# Mutating a nanobody against a bacterial YciI family protein

The target is a YciI family protein from bacteria.

Target sequence: MRFLTMVKGSENAGQPPQSLMEAIGKLGEEATIAGVLVETGALGPSGLGARIRIGGGKLDVTDGAFGEGTELVGGYAVYEVESKEEALHWGRRFAQLHADHWPEWTGEVEIRQVVFRQ

Starting nanobody, numbered sequentially along its chain: QVQLQESGGGLVMTGGSLRLSCAVSGRTSSIQVYAWFRQAPGKEREFVSGMIVLNGNTYSADSVKDRFTISRDKTKNTVYLQMNSLKPEDTAVYYCAAAEYVSYFAGFSRLQFDYWGQGTQVTVSS

Here is the predicted structure of the unmutated complex.
């Protein structure tokens, strides 16, 4: 089973602490060696992206920064695991590192199953 | 497609300083992360310091923070590691590394880096 895990937060939260990034690296290495971390990436700031809203048969294009007040996906991981419980195990560990090393940060880890995979 | 070559290693006294250089050549426009790793005898290769190209953010392992600084000269296409207040436990082969993709969920895991230099020896004597 494949799960898309996304970390969401404010673009204005600042730079993650050094100890957090070190701990994330160790967790990522463990997941890679276990064969469960199959793809991962970071997303750039919204200023390097675009948003296309669709409504009323029309498109509204925002080319660049998406504005304040929205938590944005900053990174993603695809886990290949045997169950939702296993996906939650990896996601919970990732989230806990933020609570331990960056307690002032607020964000969300969203875990979604990828379906209709070929 | 990307080549990395380290230089500037050598023997230095405890408390001394060195600056390592990493000459970067090839298709460098695709690189998103530069990092330094080190490997002491009998140990795993470990993260030392890294830089995200897009925003210039730098990160360092706790064991070297406040002592080591990664930097980049885009004009010379060179990545540096400034090492101050050196200790015997800093003795290692130092590797320059580069990645085409940034990963938040993998951090600076050595397994995420696509390109490696051949290493330069740093020896810190007491």
């Amino acid at each position: 089973m494949r799960f898309l895990t996304m970390v969401k937060g404010s673009e204005n939260a600042g730079q993650p602490p050094q100890s957090l990034m070190e701990a994330i690296g160790k967790l990522g290495e463990e997941a890679t060696i276990a064969g469960v971390l199959v793809e991962t990436g970071a997303l750039g700031p919204s200023g390097l992206g675009a948003r296309i809203r669709i409504g009323g048969g029309k498109l509204d294009v925002t080319d660049g920064a998406f504005g304040e007040g929205t938590e944005l996906v900053g990174g993603y991981a695809v886990y290949e695991v045997e169950s939702k419980e296993e996906a939650l195990h990896w996601g919970r560990r990732f989230a806990q590192l933020h609570a331990d090393h960056w307690p002032e940060w607020t964000g969300e880890v969203e875990i979604r199953q990828v379906v209709f995979r070929q | 497609q990307v080549q990395l070559q380290e230089s500037g290693g050598g023997l230095v006294m405890t408390g001394g300083s060195l600056r390592l250089s990493c000459a970067v050549s090839g298709r460098t426009s695709s690189i998103q992360v530069y990092a330094w790793f080190r490997q002491a005898p009998g140990k795993e290769r470990e993260f030392v310091s890294g830089m995200i190209v897009l925003n210039g953010n730098t990160y360092s392992a706790d064991s070297v923070k406040d002592r080591f600084t990664i930097s980049r000269d885009k004009t010379k296409n060179t990545v540096y590691l400034q090492m101050n207040s050196l200790k015997p436990e800093d003795t290692a082969v130092y590797y320059c590394a580069a990645a085409e993709y940034v990963s938040y969920f993998a951090g600076f895991s050595r397994l995420q880096f696509d390109y490696w230099g051949q290493g330069t020896q740093v020896t810190v004597s007491s």

All structures and effects on binding described here are computed, not measured.

## 1. What happens when the nanobody is mutated from glutamine 112 to asparagine?

Predicted affinity falls, so the starting design remains the reference, the best design so far and the basis of the next mutant. Gln112, in the CDR3 loop, only grazes the target's Thr32 and Thr40, yet with the shorter asparagine the nanobody cannot be placed reliably on the target. Such faint contacts do not explain the loss.

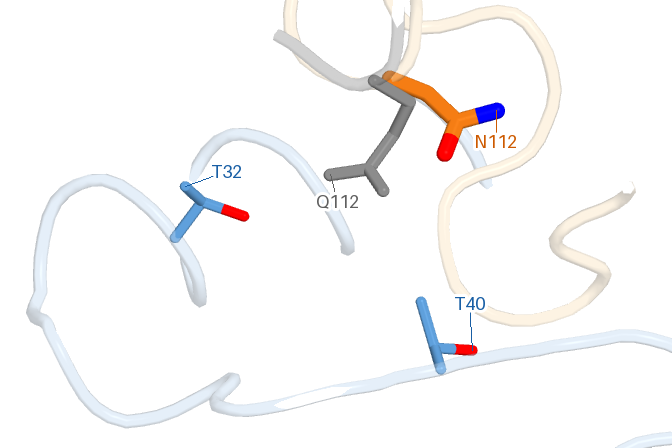
Glutamine 112 to asparagine, with the old side chain in gray, the new one in orange and the target's Thr32 and Thr40 in blue. Only one of the repeated predictions is pictured each time, with dashes for its possible hydrogen bonds; only those that persist from model to model count as bonds in the text.

## 2. How does arginine 110 to tyrosine fare?

Predicted affinity is about the same, and the reference stands. Arg110 in CDR3 forms a salt bridge with Glu29 on a target helix. Tyrosine rests against that glutamate without pairing charges, while the nanobody's Tyr59 loses contact with the target's Gln18. The salt bridge appears to be replaceable.

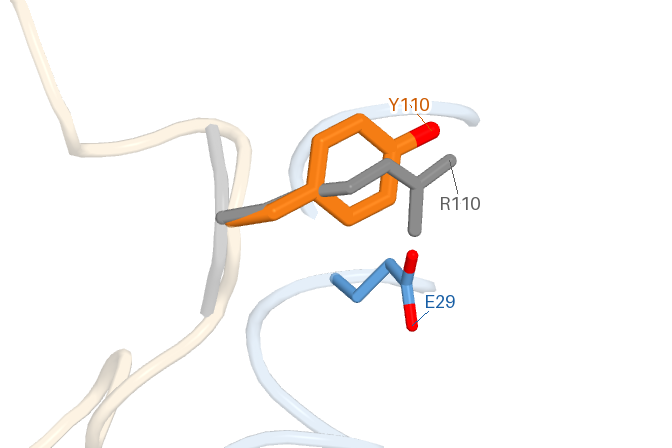
Arginine 110 to tyrosine, beside the target's Glu29.

## 3. What does valine 102 to tyrosine do?

This mutant comes out ahead in the prediction and becomes the reference. Either residue at this CDR3 position lies against Ala42, on a target strand, and shares a backbone-to-backbone hydrogen bond with it. The difference appears next door, where the nanobody's Ser103 now touches the target's Gly41 and hydrogen-bonds to its backbone. The larger side chain may help indirectly, by settling the loop along the strand.

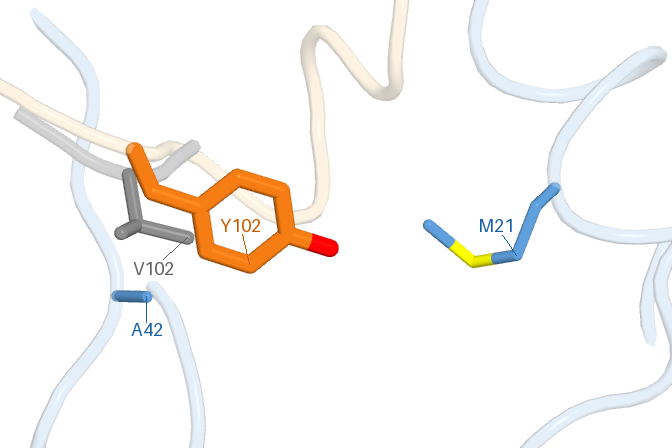
Valine 102 to tyrosine, with the target's Met21 and Ala42.

## 4. What comes of leucine 111 to lysine?

The mutation is predicted to impair binding and is dropped. Leu111 in CDR3 lies across Glu29, Thr32 and Ile33 of the target helix, whereas lysine keeps only Thr32 and forms no salt bridge with Glu29. This patch seems to prefer nonpolar cover to a flexible, charged side chain.

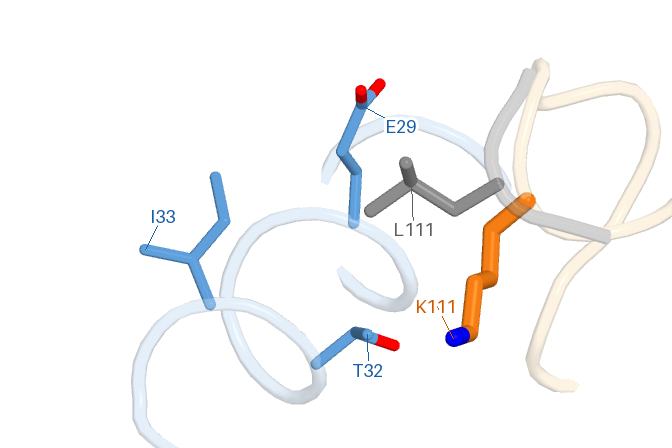
Leucine 111 to lysine, near the target's Glu29, Thr32 and Ile33.

## 5. What about tyrosine 101 to arginine together with leucine 111 to phenylalanine?

Predicted affinity rises, and both mutations enter the reference. In CDR3, Tyr101 has no lasting contact with the target, and Arg101 only brushes its Thr40. Phe111 covers the same target residues as leucine, Glu29, Thr32 and Ile33, while the nanobody's Arg110 adds packing and a backbone hydrogen bond to Glu29. The broad ring may seat this stretch more snugly on the helix, but the effects of the two mutations cannot be separated.

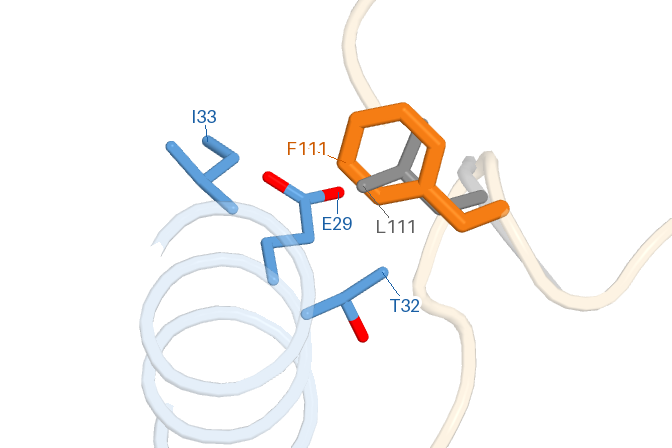
Leucine 111 to phenylalanine, with the target's Glu29, Thr32 and Ile33.

## 6. What is the effect of arginine 110 to leucine?

The mutant comes out roughly level in the prediction, so arginine stays. Arg110 meets the target's Glu29 through a salt bridge, a backbone hydrogen bond and packing, while leucine makes no persistent target contact. Those interactions apparently add little net benefit, perhaps because charged groups must shed water to pair up.

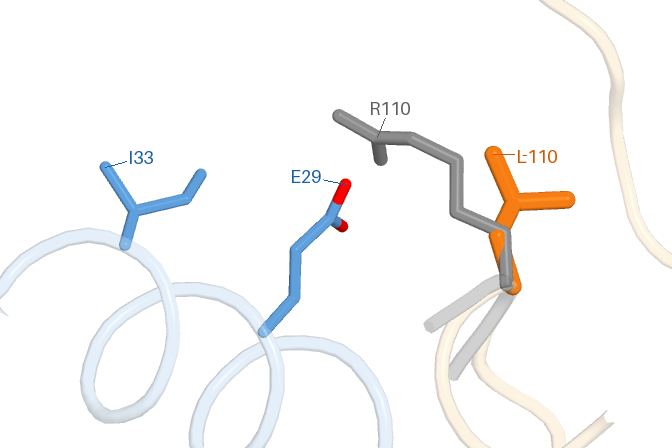
Arginine 110 to leucine, near the target's Glu29 and Ile33.

## 7. And arginine 110 to aspartate?

Predicted affinity decreases, and arginine again stays. Aspartate replaces the salt bridge with a negative charge close to the target's Glu29. The nanobody's Ser109 also loses touch with Glu29, although its Leu54 gains a contact with the target's Pro45. Since uncharged tyrosine and leucine are tolerated here, repulsion is a likelier cause than the missing salt bridge.

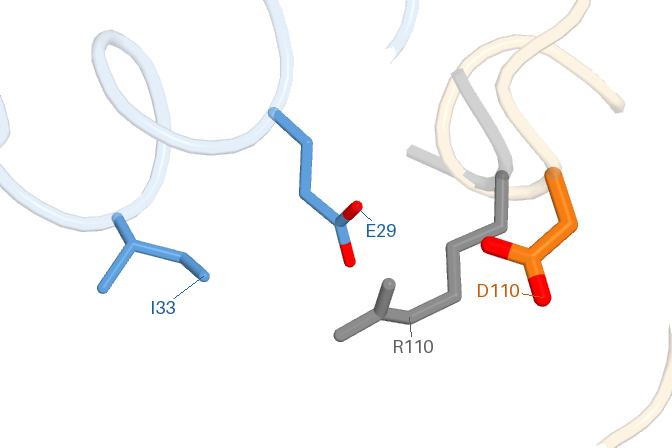
Arginine 110 to aspartate, with the target's Glu29 and Ile33.

## 8. How do tyrosine 104 to glutamine and phenylalanine 105 to glutamate fare together?

Predicted affinity falls sharply, and neither CDR3 mutation is kept. In the reference, Tyr104 nestles among the target's Val7, Pro16, Met21, Ile24, Phe94 and His98, hydrogen-bonding to the histidine. Phe105 sits against the target's Thr5, Val7, Gly75, Tyr76, Ala77 and Phe94.

The mutant yields no trustworthy model of the complex. Burying an amide and a charge in these largely hydrophobic surroundings is probably costly, though the share of each mutation is unknown.

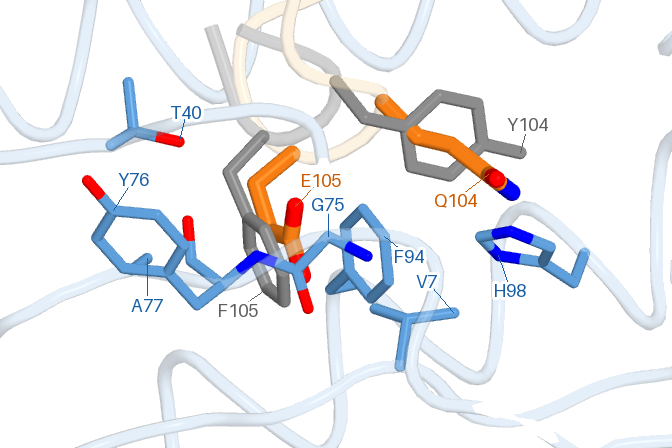
Tyrosine 104 to glutamine and phenylalanine 105 to glutamate, among target residues including Val7, Tyr76, Phe94 and His98.

## 9. What does phenylalanine 105 to leucine do?

It is predicted to improve binding and joins the reference. Leucine keeps the contacts with the target's Gly75, Tyr76, Ala77 and Phe94 but gives up Thr5 and Val7, so contacts alone do not account for the gain. A smaller side chain that is still hydrophobic may fit with less strain.

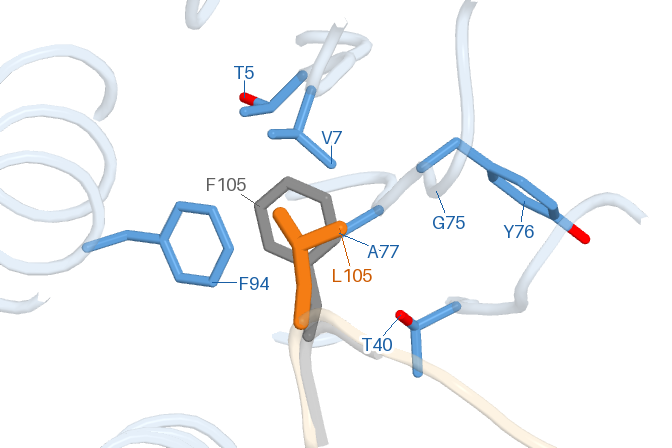
Phenylalanine 105 to leucine, with target residues including Thr5, Val7, Gly75, Tyr76, Ala77 and Phe94.

## 10. What follows from serine 103 to valine?

The mutant scores far below the reference and is set aside. Ser103 hydrogen-bonds to the target's Thr40 and fits against Thr40 and Gly41. With valine, the nanobody's position on the target becomes uncertain. Valine has no hydroxyl and branches close to the backbone, so it may both forfeit the bond and crowd the strand.

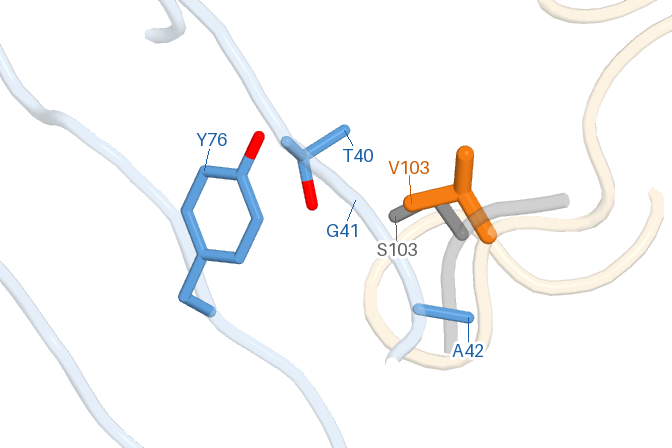
Serine 103 to valine, beside the target's Thr40, Gly41, Ala42 and Tyr76.

## 11. What about serine 30 to aspartate with leucine 54 to isoleucine?

Predicted affinity hardly moves, and the reference is unchanged. Position 30, in CDR1, has no stable target contact with either residue. In CDR2, Leu54 touches the target's Leu48, and isoleucine loses that contact. This suggests a minor interaction, unless the two mutations offset each other.

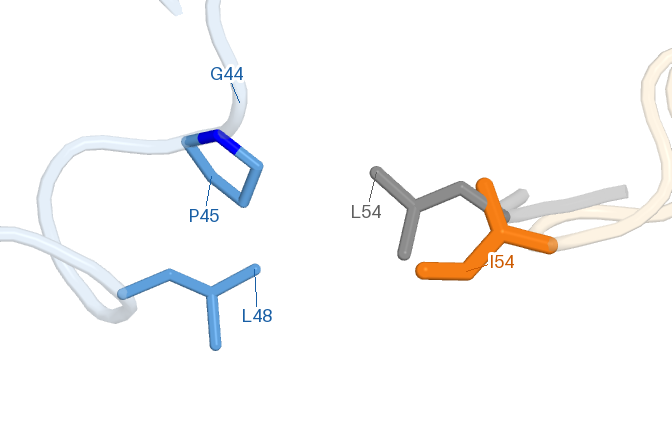
Leucine 54 to isoleucine, near the target's Gly44, Pro45 and Leu48.

## 12. What happens with tyrosine 59 to phenylalanine plus serine 103 to asparagine?

The pair comes out far behind in the prediction and is discarded. Tyr59 in CDR2 lies along the target's Gln15, Pro16, Gln18 and Met21, while Ser103 bonds to the target's Thr40. No dependable bound structure emerges for the mutant. Phenylalanine preserves the ring, and position 103 has already been sensitive to valine, so asparagine is the stronger suspect, though this mutant cannot settle the matter.

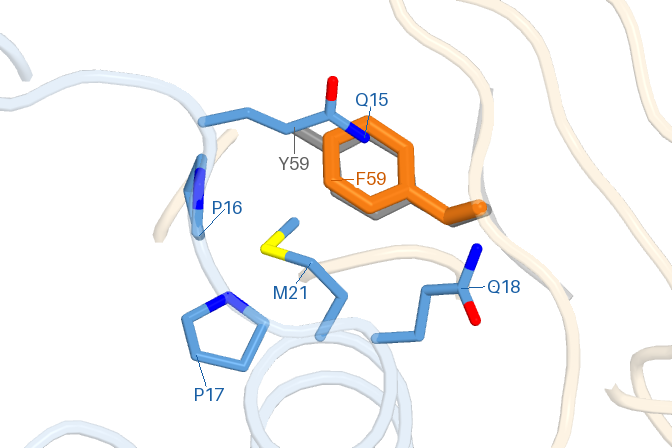
Tyrosine 59 to phenylalanine, with the target's Gln15, Pro16, Pro17, Gln18 and Met21.

## 13. How does arginine 101 to proline fare?

It scores below the reference, which keeps its arginine. Arg101 just skims the target's Glu39 and Thr40, and proline makes no lasting contact. Elsewhere, the nanobody's Ser103 gains a hydrogen bond to the backbone of the target's Gly41, absent from the current reference, and its Ser109 reaches the target's Gly25. These contacts leave the decline unexplained, but proline's rigid backbone may strain CDR3.

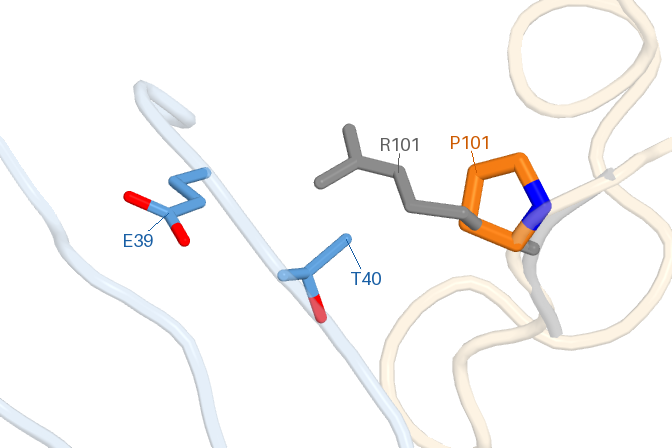
Arginine 101 to proline, beside the target's Glu39 and Thr40.

## 14. What do tyrosine 104 to tryptophan and phenylalanine 111 to histidine do together?

Predicted affinity decreases steeply, and both are dropped. Tyr104 occupies the site lined by the target's Met21, Ile24, Phe94 and His98, and Phe111 covers the target helix around Ile33. The mutant's placement is too uncertain to show new contacts. Tryptophan may be too bulky for the first site and histidine too polar for the second, but neither is tested alone.

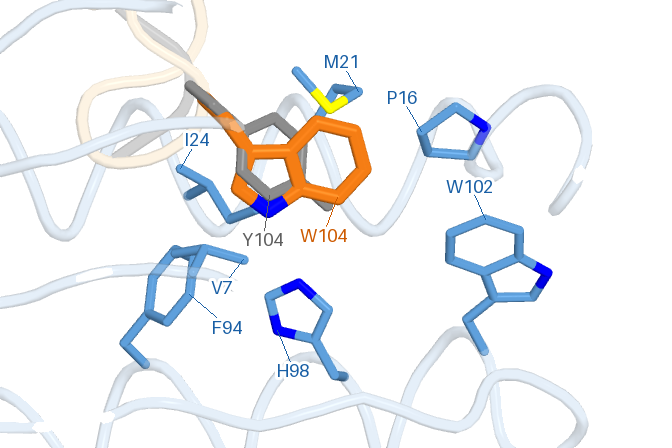
Tyrosine 104 to tryptophan, among the target's Val7, Pro16, Met21, Ile24, Phe94, His98 and Trp102.

## 15. What is the effect of aspartate 114 to lysine?

Predicted binding is essentially unchanged, and the mutation is not carried forward. Neither residue at this CDR3 position holds a contact with the target, which probably explains why reversing the charge matters so little.

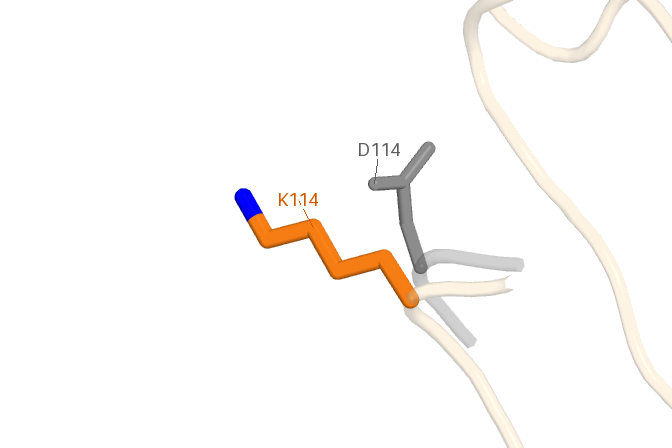
Aspartate 114 to lysine, with no target residue near enough to be drawn.

## 16. What does serine 103 to asparagine do on its own?

It is predicted to impair binding severely, so serine stays. Where Ser103 tucks against the target's Thr40 and Gly41, asparagine leaves the complex without a reliable arrangement. This mutation is enough for a large loss like that of mutant 12, leaving the effect of Phe59 in the nanobody open. Asparagine can form hydrogen bonds yet fails as valine does, which suggests that small size or exact geometry matters here.

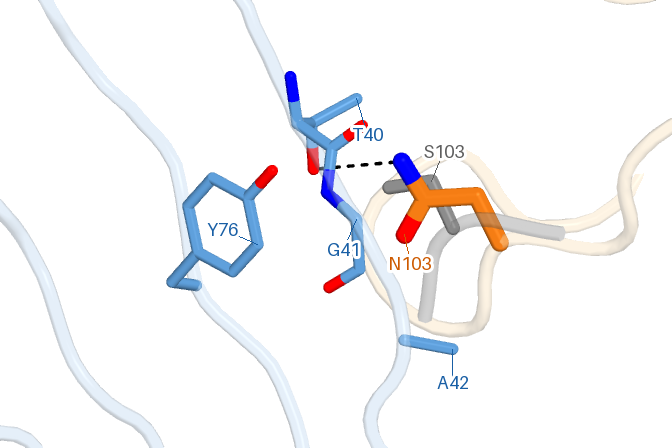
Serine 103 to asparagine, with the target's Thr40, Gly41, Ala42 and Tyr76.

## Which design comes out best overall?

Mutant 9 does. It carries tyrosine 101 to arginine, valine 102 to tyrosine, phenylalanine 105 to leucine and leucine 111 to phenylalanine, all in CDR3. Its predicted affinity is far above that of the starting design, and its interface is modelled with confidence.

Final sequence: QVQLQESGGGLVMTGGSLRLSCAVSGRTSSIQVYAWFRQAPGKEREFVSGMIVLNGNTYSADSVKDRFTISRDKTKNTVYLQMNSLKPEDTAVYYCAAAERYSYLAGFSRFQFDYWGQGTQVTVSS

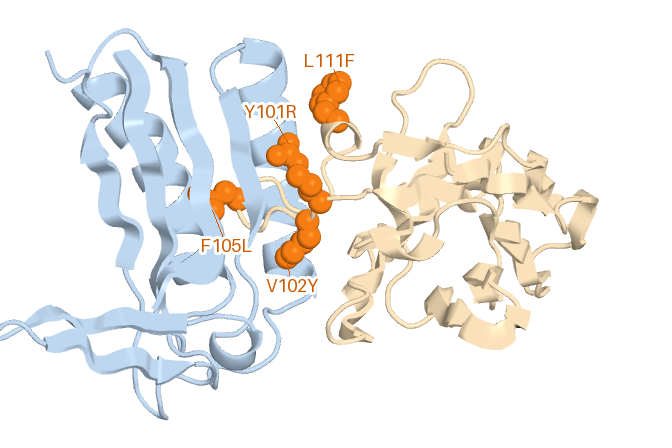
The final complex, with the target in pale blue, the nanobody in pale orange and the mutated side chains as orange spheres.

## What does this target want from a binder?

The predictions favor a CDR3 that follows the target strand from Thr40 to Ala42 and fills the hydrophobic surface nearby. On the nanobody, that means tyrosine over valine at 102, a small hydrogen-bonding serine at 103, and leucine over phenylalanine at 105. Tyrosine at 104 and a nonpolar residue at 111 also appear important, although 104 is changed only in double mutants and Phe111 arrives together with Arg101. The nanobody's Asn57 to Ser60 and Asp62 add contacts along the target from Gln15 to Glu22, but their importance is largely untested.

There is more freedom at nanobody positions 110 and 114, and apparently at 30 and 54. The predictions argue against a negative charge at 110, lysine at 111, proline at 101, asparagine at 112 and larger side chains at 103. They also strongly disfavor pairing Trp104 with His111, or trading the hydrophobic bulk at 104 and 105 for polar and charged groups.